The target was prefoldin subunit beta from Thermoplasma volcanium: MVEPNISSYLQNQLKQAQELEENIEKIATQRYQLDLSLKEIEKTLQELNKIDDKTPVYRSIGSILYKVDDKKKLIDELEEQLELTKIRINTLDKQQKSLEEKYKELQAAIRERYNQDNKKGAVS

The starting design was a 91-residue minibinder: DRIRELIQELIEKLFAISRIVGAVIRRGRARPTPEEDREIRRLIRIVRRRFRRLAREIRESGAGPAAQEILNALQRWFRFLVARYRRLLAQ

Backbone model:
């Protein structure tokens, strides 16, 4: 026989589990988007470092191409963007690990509570 | 107690589904591997059978409303997990 207080406990814990899963998914999506940006910046820097100063470089803004006047400034800007992107990825990794820990704790709590009430039911 | 055992089995199977779906999500925009897909589909079949058995046991035993409330909550959680899995297949 299932007691009403266990039903209320489980319902609340399952709602929290769904919220944690949704938040973990949001963070994973954000991390993926930043990983793509990171790879794009790295590739761009790699290609810029291969070409000589005489090779013209153009930058796209929407449907407009314009010539880059100062390649060193562009490289400096991309290197800054690269570092900022790495910092954001690291922050998201820490947040994701924290949420995953909370989810594992929630699982353990549900298992422990349900096992304890099964033992009480068997004894009585 | 058959009802308590069925509830415990369902909880563990749903956590197993959640773990596999979570692993796919953590890899980013990756689809499930064939092994992951086979295991999730196997677990879904087991869970559906266990839900039918649990509903029958609750009906036949005259168990109180607490058991029915847990069944409903587990079914909501299962639907949530299946919806997430289907989204992974669609990406």
């Amino acid at each position: 026989m299932v007691e009403p207080n266990i039903s209320s406990y489980l319902q609340n814990q399952l709602k929290q589990a769904q919220e944690l899963e949704e938040n973990i998914e949001k963070i994973a999506t954000q991390r993926y988007q930043l990983d793509l940006s990171l790879k794009e910046i790295e590739k761009t820097l790699q290609e810029l470092n291969k070409i000589d100063d005489k090779t013209p470089v153009y930058r796209s803004i929407g449907s407009i191409l314009y010539k880059v006047d100062d390649k060193k400034k562009l490289i400096d800007e991309l290197e800054e963007q690269l570092e900022l992107t790495k910092i954001r990825i690291n922050t998201l990794d820490k947040q994701q690990k924290s949420l995953e820990e909370k989810y594992k704790e929630l699982q353990a709590a549900i298992r422990e509570r349900y096992n304890q009430d099964n033992k009480k039911g068997a004894v009585s | 107690d058959r009802i308590r055992e069925l509830i415990q089995e369902l909880i563990e199977k749903l956590f197993a589904i959640s773990r596999i779906v979570g692993a796919v999500i953590r890899r980013g925009r990756a689809r499930p591997t064939p092994e992951e897909d086979r295991e999730i589909r196997r677990l879904i079949r087991i869970v559906r059978r266990r839900f039918r058995r649990l509903a029958r046991e609750i009906r036949e035993s005259g168990a109180g409303p607490a058991a029915q409330e847990i069944l409903n909550a587990l079914q909501r959680w299962f639907r949530f997990l299946v919806a997430r899995y289907r989204r992974l297949l669609a990406q």

The site lay along two helical stretches of the target. Its hydrophobic middle included L10, L14, Y103, I110 and Y114. The N-terminal M1 and V2 bordered one end, and an acidic patch of E21, E22, E25 and E100 led toward Y32 at the other. Binder helix 1 mainly faced the target's C-terminal stretch, while helix 3 followed the N-terminal one. Every structure here, and every gain, loss or lack of change in binding, was computed rather than measured.

R4Y/S18G/R29H left predicted affinity about where it started. Binder Y4 lay against target Y114, D117 and N118 but lacked the arginine's hydrogen bond to the M1 backbone. G18 gave up the serine's hydrogen bonds to target E21 and Y103, and H29 kept the contact with Y32. Gains and losses may have cancelled.

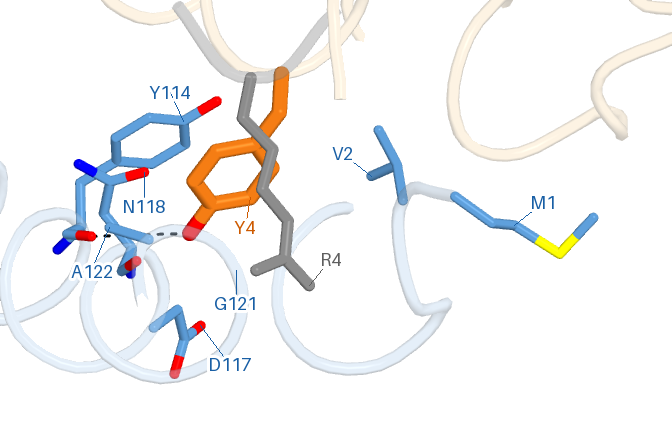
R4Y, with the old side chain in gray, the new one in orange, and target residues including M1, Y114, D117 and N118 in blue. Dashes in these pictures mark polar contacts in a single prediction; the text follows the consensus of the predictions, so the two can differ.

E12Q was predicted to be tolerated. The glutamate had formed a salt bridge with target R111, whereas the neutral glutamine found no lasting partner, suggesting that this charge pair contributed little.

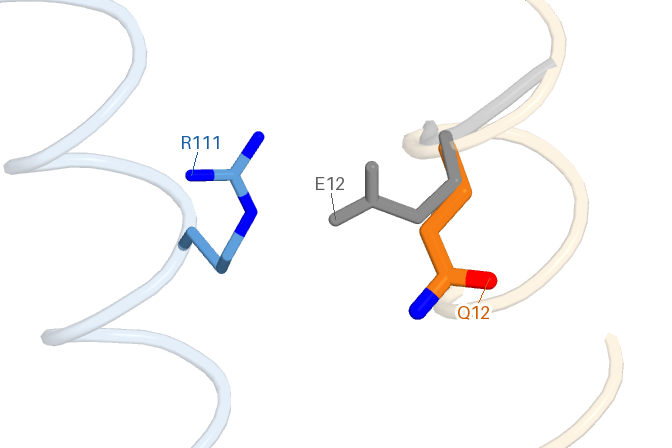
E12Q beside target R111.

A67I was predicted to impair binding. Both side chains touched target V2, but binder D1 and R4 lost their hydrogen bonds to the M1 backbone. The bulkier, branched isoleucine may have disturbed how the target's N-terminus settled against the binder.

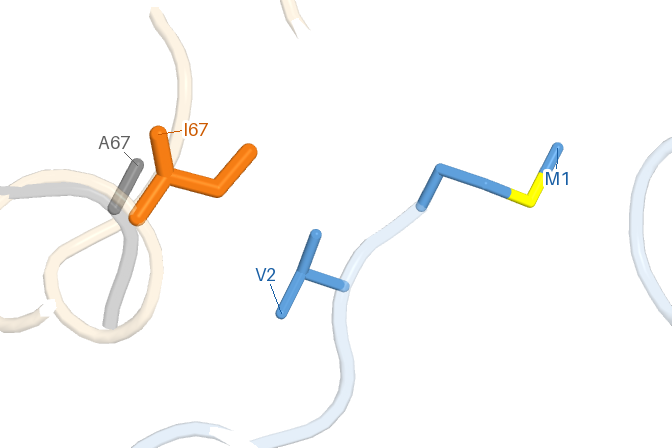
A67I with target M1 and V2.

R84K made no appreciable difference to the prediction. Lysine preserved the salt bridges with target E21 and E25 and the hydrogen bond to the E21 backbone, so either positive side chain seemed to suit this acidic patch.

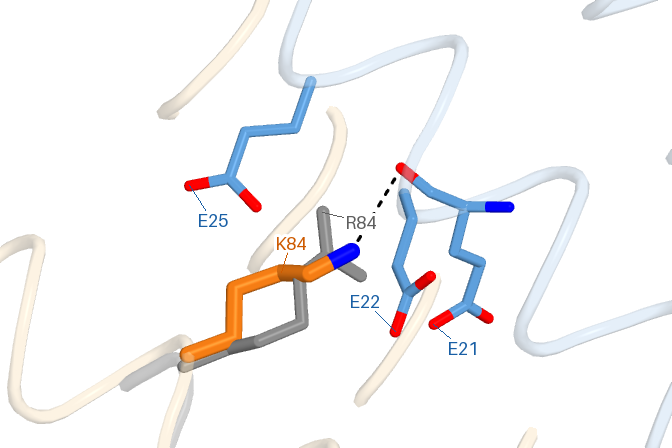
R84K with target E21, E22 and E25.

R4H/Q8S/S18G came out level with the starting design in the prediction. Binder H4 hydrogen-bonded to target Y114 and N118, while the short S8 lost the glutamine's bond to N115 and most of its contact with Y114. G18 again shed the serine's bonds. New contacts from binder R19 to target Y103 and Q107 may have compensated.

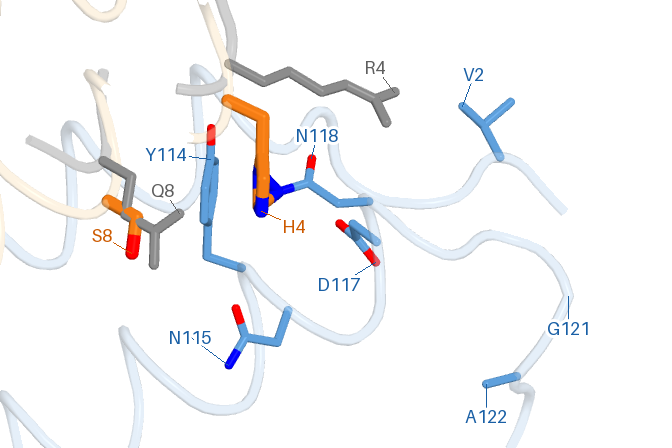
R4H/Q8S near target Y114, N115 and N118.

R4H alone was also predicted to be neutral. Histidine kept a hydrogen bond to the target's M1 backbone and also bonded to V2, Y114 and N118. That richer network around the target's chain ends brought no evident benefit.

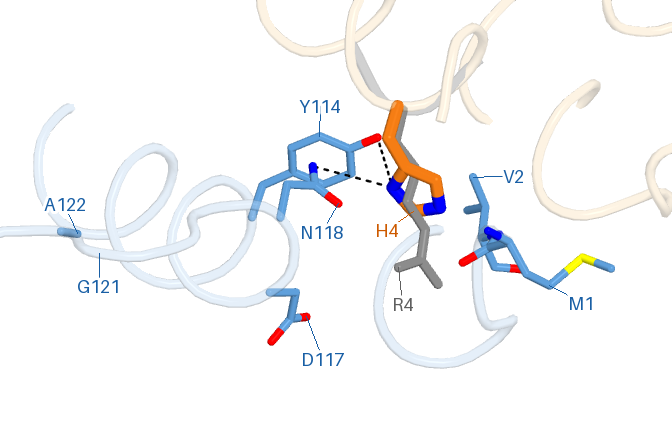
R4H among target M1, V2, Y114 and N118.

With R29H alone, predicted affinity rose slightly, and this variant became the running best. The histidine, in a binder loop, rested on target Y32 as the arginine had. A compact ring may suit the tyrosine better than a long, flexible chain, though the contacts did not explain the gain, and none had appeared when R4Y/S18G accompanied it.

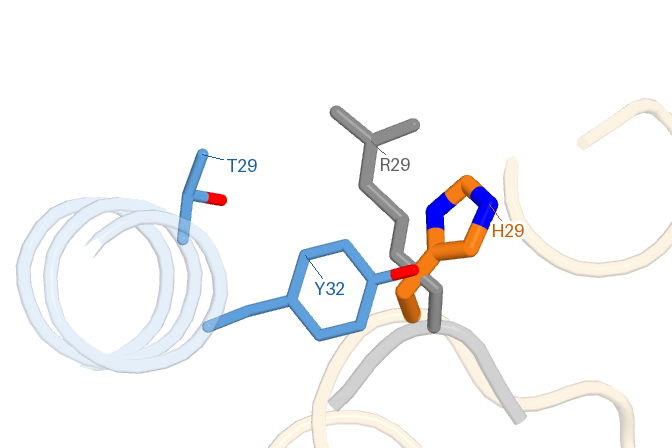
R29H beside target T29 and Y32.

I7M, added to that design, was predicted to be tolerated without benefit. The isoleucine in helix 1 had leaned on target Y114, whereas methionine reached V2. Binder I11 picked up contact with Y114, perhaps making up for the shift.

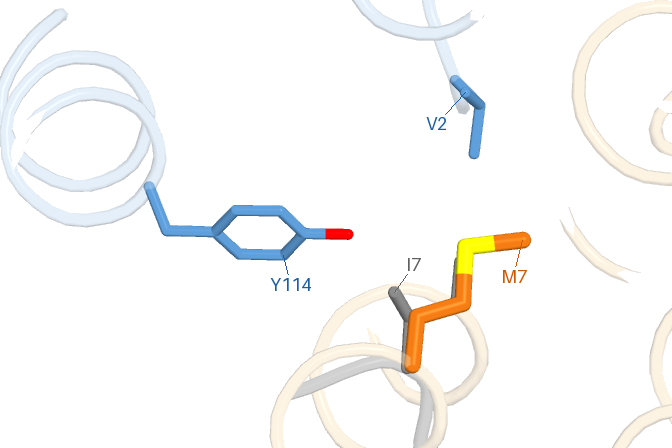
I7M with target V2 and Y114.

R4Y/S18G/R19L gave a better predicted binder, and all three mutations were carried forward alongside H29. Binder Y4 exchanged the arginine's contacts with target M1 for packing against I6 and Y114 and a hydrogen bond to D117. G18 only grazed target E21 and Y103. Where R19 had lacked a stable partner, L19 settled against target Y103 and K104. This sequence differed from the neutral R4Y/S18G/R29H variant only at position 19, pointing to leucine as the decisive change in this background. It plausibly extended the hydrophobic face of helix 1 over Y103, which binder F15 now also touched.

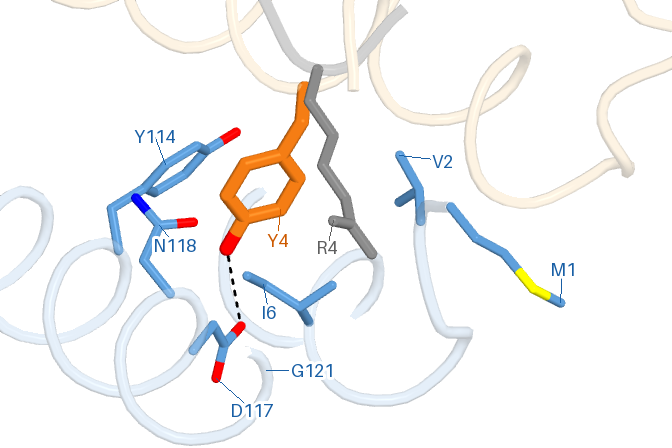
R4Y with target residues including I6, Y114 and D117.

G18R produced no clear change in predicted affinity. Arginine reached target Y103 and formed salt bridges with E21 and E100, but the binder shifted, and its F15 and L19 both came away from Y103. The new charge pairs may have been offset by lost hydrophobic packing.

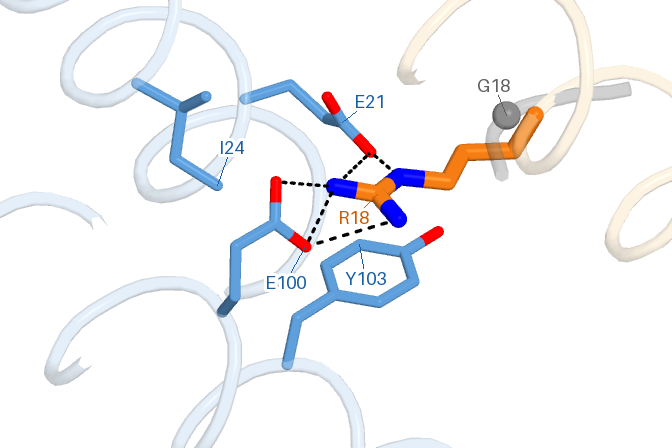
G18R among target E21, I24, E100 and Y103.

I70E was predicted to be tolerated. Like the isoleucine, this helix 3 glutamate lay against target S7 and L10, and it added a hydrogen bond to Y114. Its methylene groups probably preserved enough packing while the carboxylate found a polar partner.

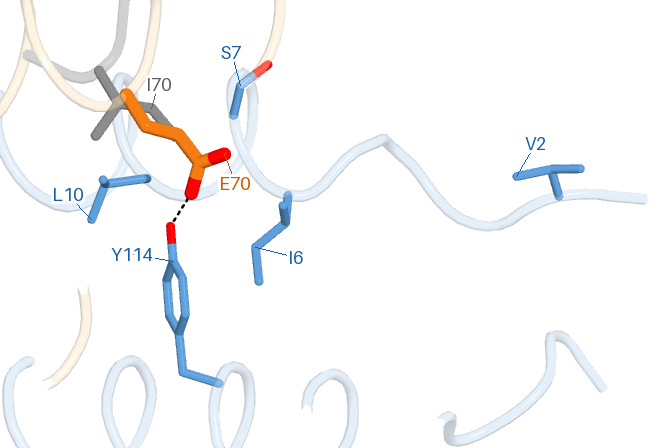
I70E near target S7, L10 and Y114.

D1I/E69N/W77T came out behind in the prediction. Binder W77 had covered target L14, A17 and Q18 and hydrogen-bonded to E21, while threonine scarcely reached L14. I1 left target M1 for V123 and S124, and N69 dropped the glutamate's hydrogen bonds to S7 and Q11. Losing the broad indole surface was a plausible cause, although the variant did not isolate it.

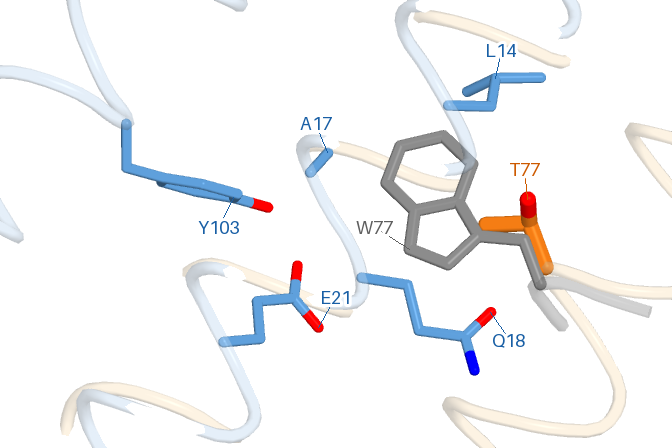
W77T with target L14, A17, Q18, E21 and Y103.

Y4H/Q8R/E69N roughly matched the running best in predicted binding. Binder H4 stayed on target Y114 but traded I6 and D117 for M1 and V2. R8 lay against Y114 as the glutamine had, and N69 again made little contact with target S7 and Q11.

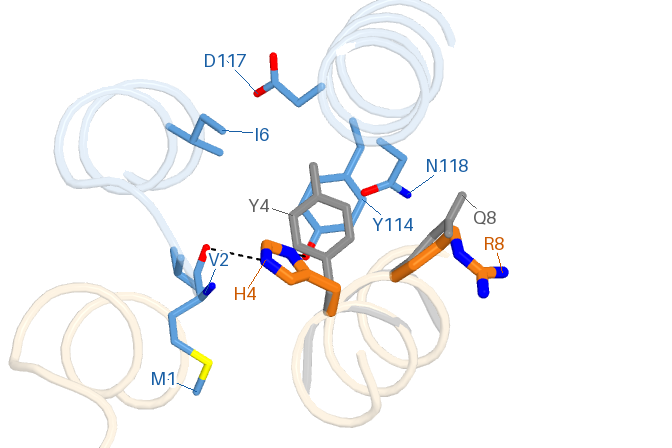
Y4H/Q8R near target M1, V2, I6, Y114 and D117.

E69N on its own was predicted to be advantageous and joined the running best. The shorter, neutral side chain gave up hydrogen bonds to target S7 and Q11, so its direct contacts did not account for the gain. Elsewhere, binder I11 moved from target L10 to L14 and Q8 gained a hydrogen bond with Y114, suggesting a small adjustment in fit. In the two earlier variants containing N69, the accompanying mutations had apparently cancelled or outweighed its benefit.

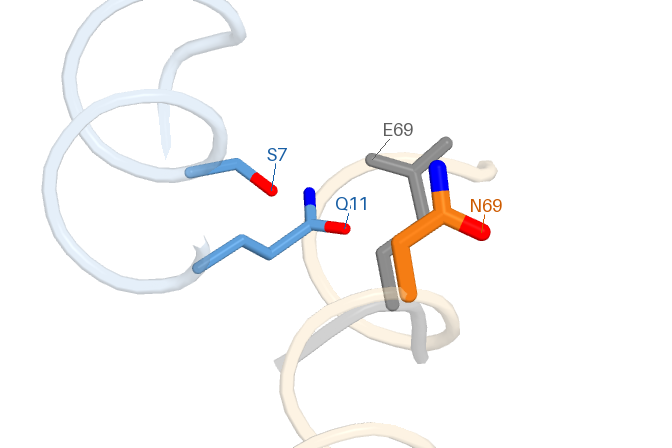
E69N beside target S7 and Q11.

Predicted affinity held steady with F80S. The phenylalanine had spread across target Q18, E21 and E22, and serine retained little of that contact. Binder L81 and R84 gained packing against E21 and E22, respectively, which may explain why the ring was dispensable on this polar surface.

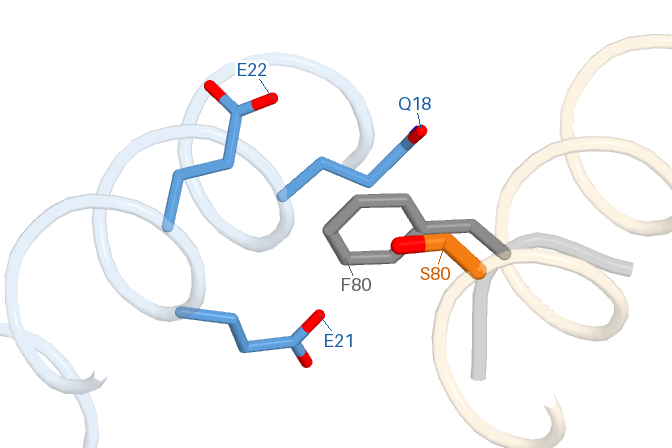
F80S with target Q18, E21 and E22.

D1M/W77K/F80H was predicted to be damaging. Binder K77 still touched target L14 and formed a salt bridge with E21, but no longer covered A17 or Q18. H80 added hydrogen bonds to target E21 and E22, and the binder's new methionine lost the aspartate's hold on the target's N-terminus. The added polar contacts apparently could not make up for these losses.

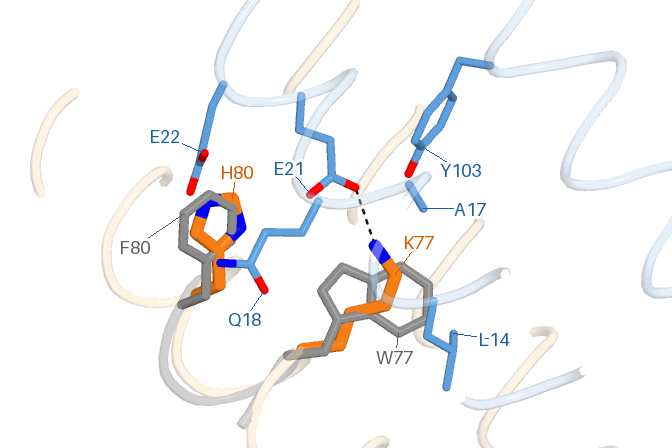
W77K/F80H with target L14, A17, Q18, E21 and E22.

Predicted affinity also fell with R27D/H29L/W77N. Binder position 27 had no persistent target contact before or after, and L29 remained on Y32. N77, however, only brushed target L14 and Q18. Loss of the tryptophan was again the likeliest explanation, although removing H29 or adding negative charge near an acidic site could have contributed.

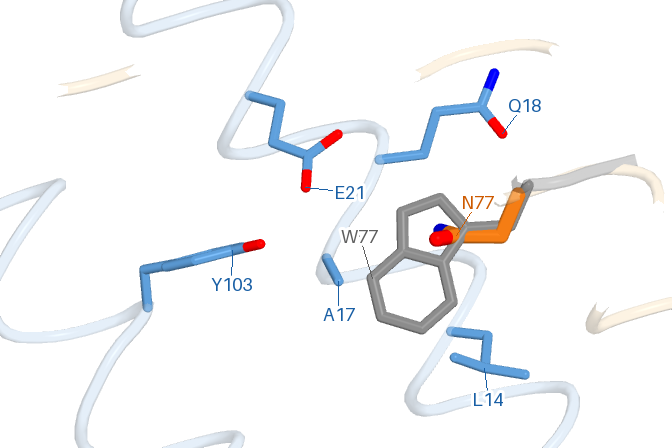
W77N with target L14, A17, Q18, E21 and Y103.

The best design overall carried R4Y/S18G/R19L/R29H/E69N. It was a far better predicted binder than the start, and its interface was modelled with confidence.

Its sequence was: DRIYELIQELIEKLFAIGLIVGAVIRRGHARPTPEEDREIRRLIRIVRRRFRRLAREIRESGAGPAAQNILNALQRWFRFLVARYRRLLAQ

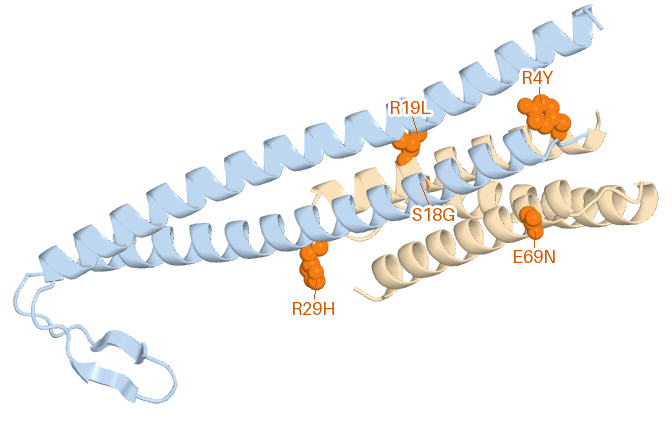
The final complex, with the target in pale blue, the binder in pale orange and side chains that differ from the start as orange spheres.

The predictions favored a continuous hydrophobic face across the target's two helices. On binder helix 1, I11 and F15 covered the region around target L14, Y103 and I110, though neither was varied, and leucine was preferred to arginine at 19. On helix 3, tryptophan at 77 appeared to be the anchor over target L14, A17 and Q18. Every variant that replaced it with a smaller polar or charged residue fell behind, although each carried other mutations too.

Around that face, the predictions favored a small alanine at binder position 67, asparagine over glutamate at 69 and, slightly, histidine at 29. Binder R26, R84 and R87 complemented the target's acidic patch, with lysine serving equally well at 84. Positions 4, 7, 8, 12, 18, 70 and 80 accepted substitutions. The computed results argued against adding bulk at 67, removing W77, or expecting extra hydrogen bonds and salt bridges to improve binding when they came at the expense of central packing.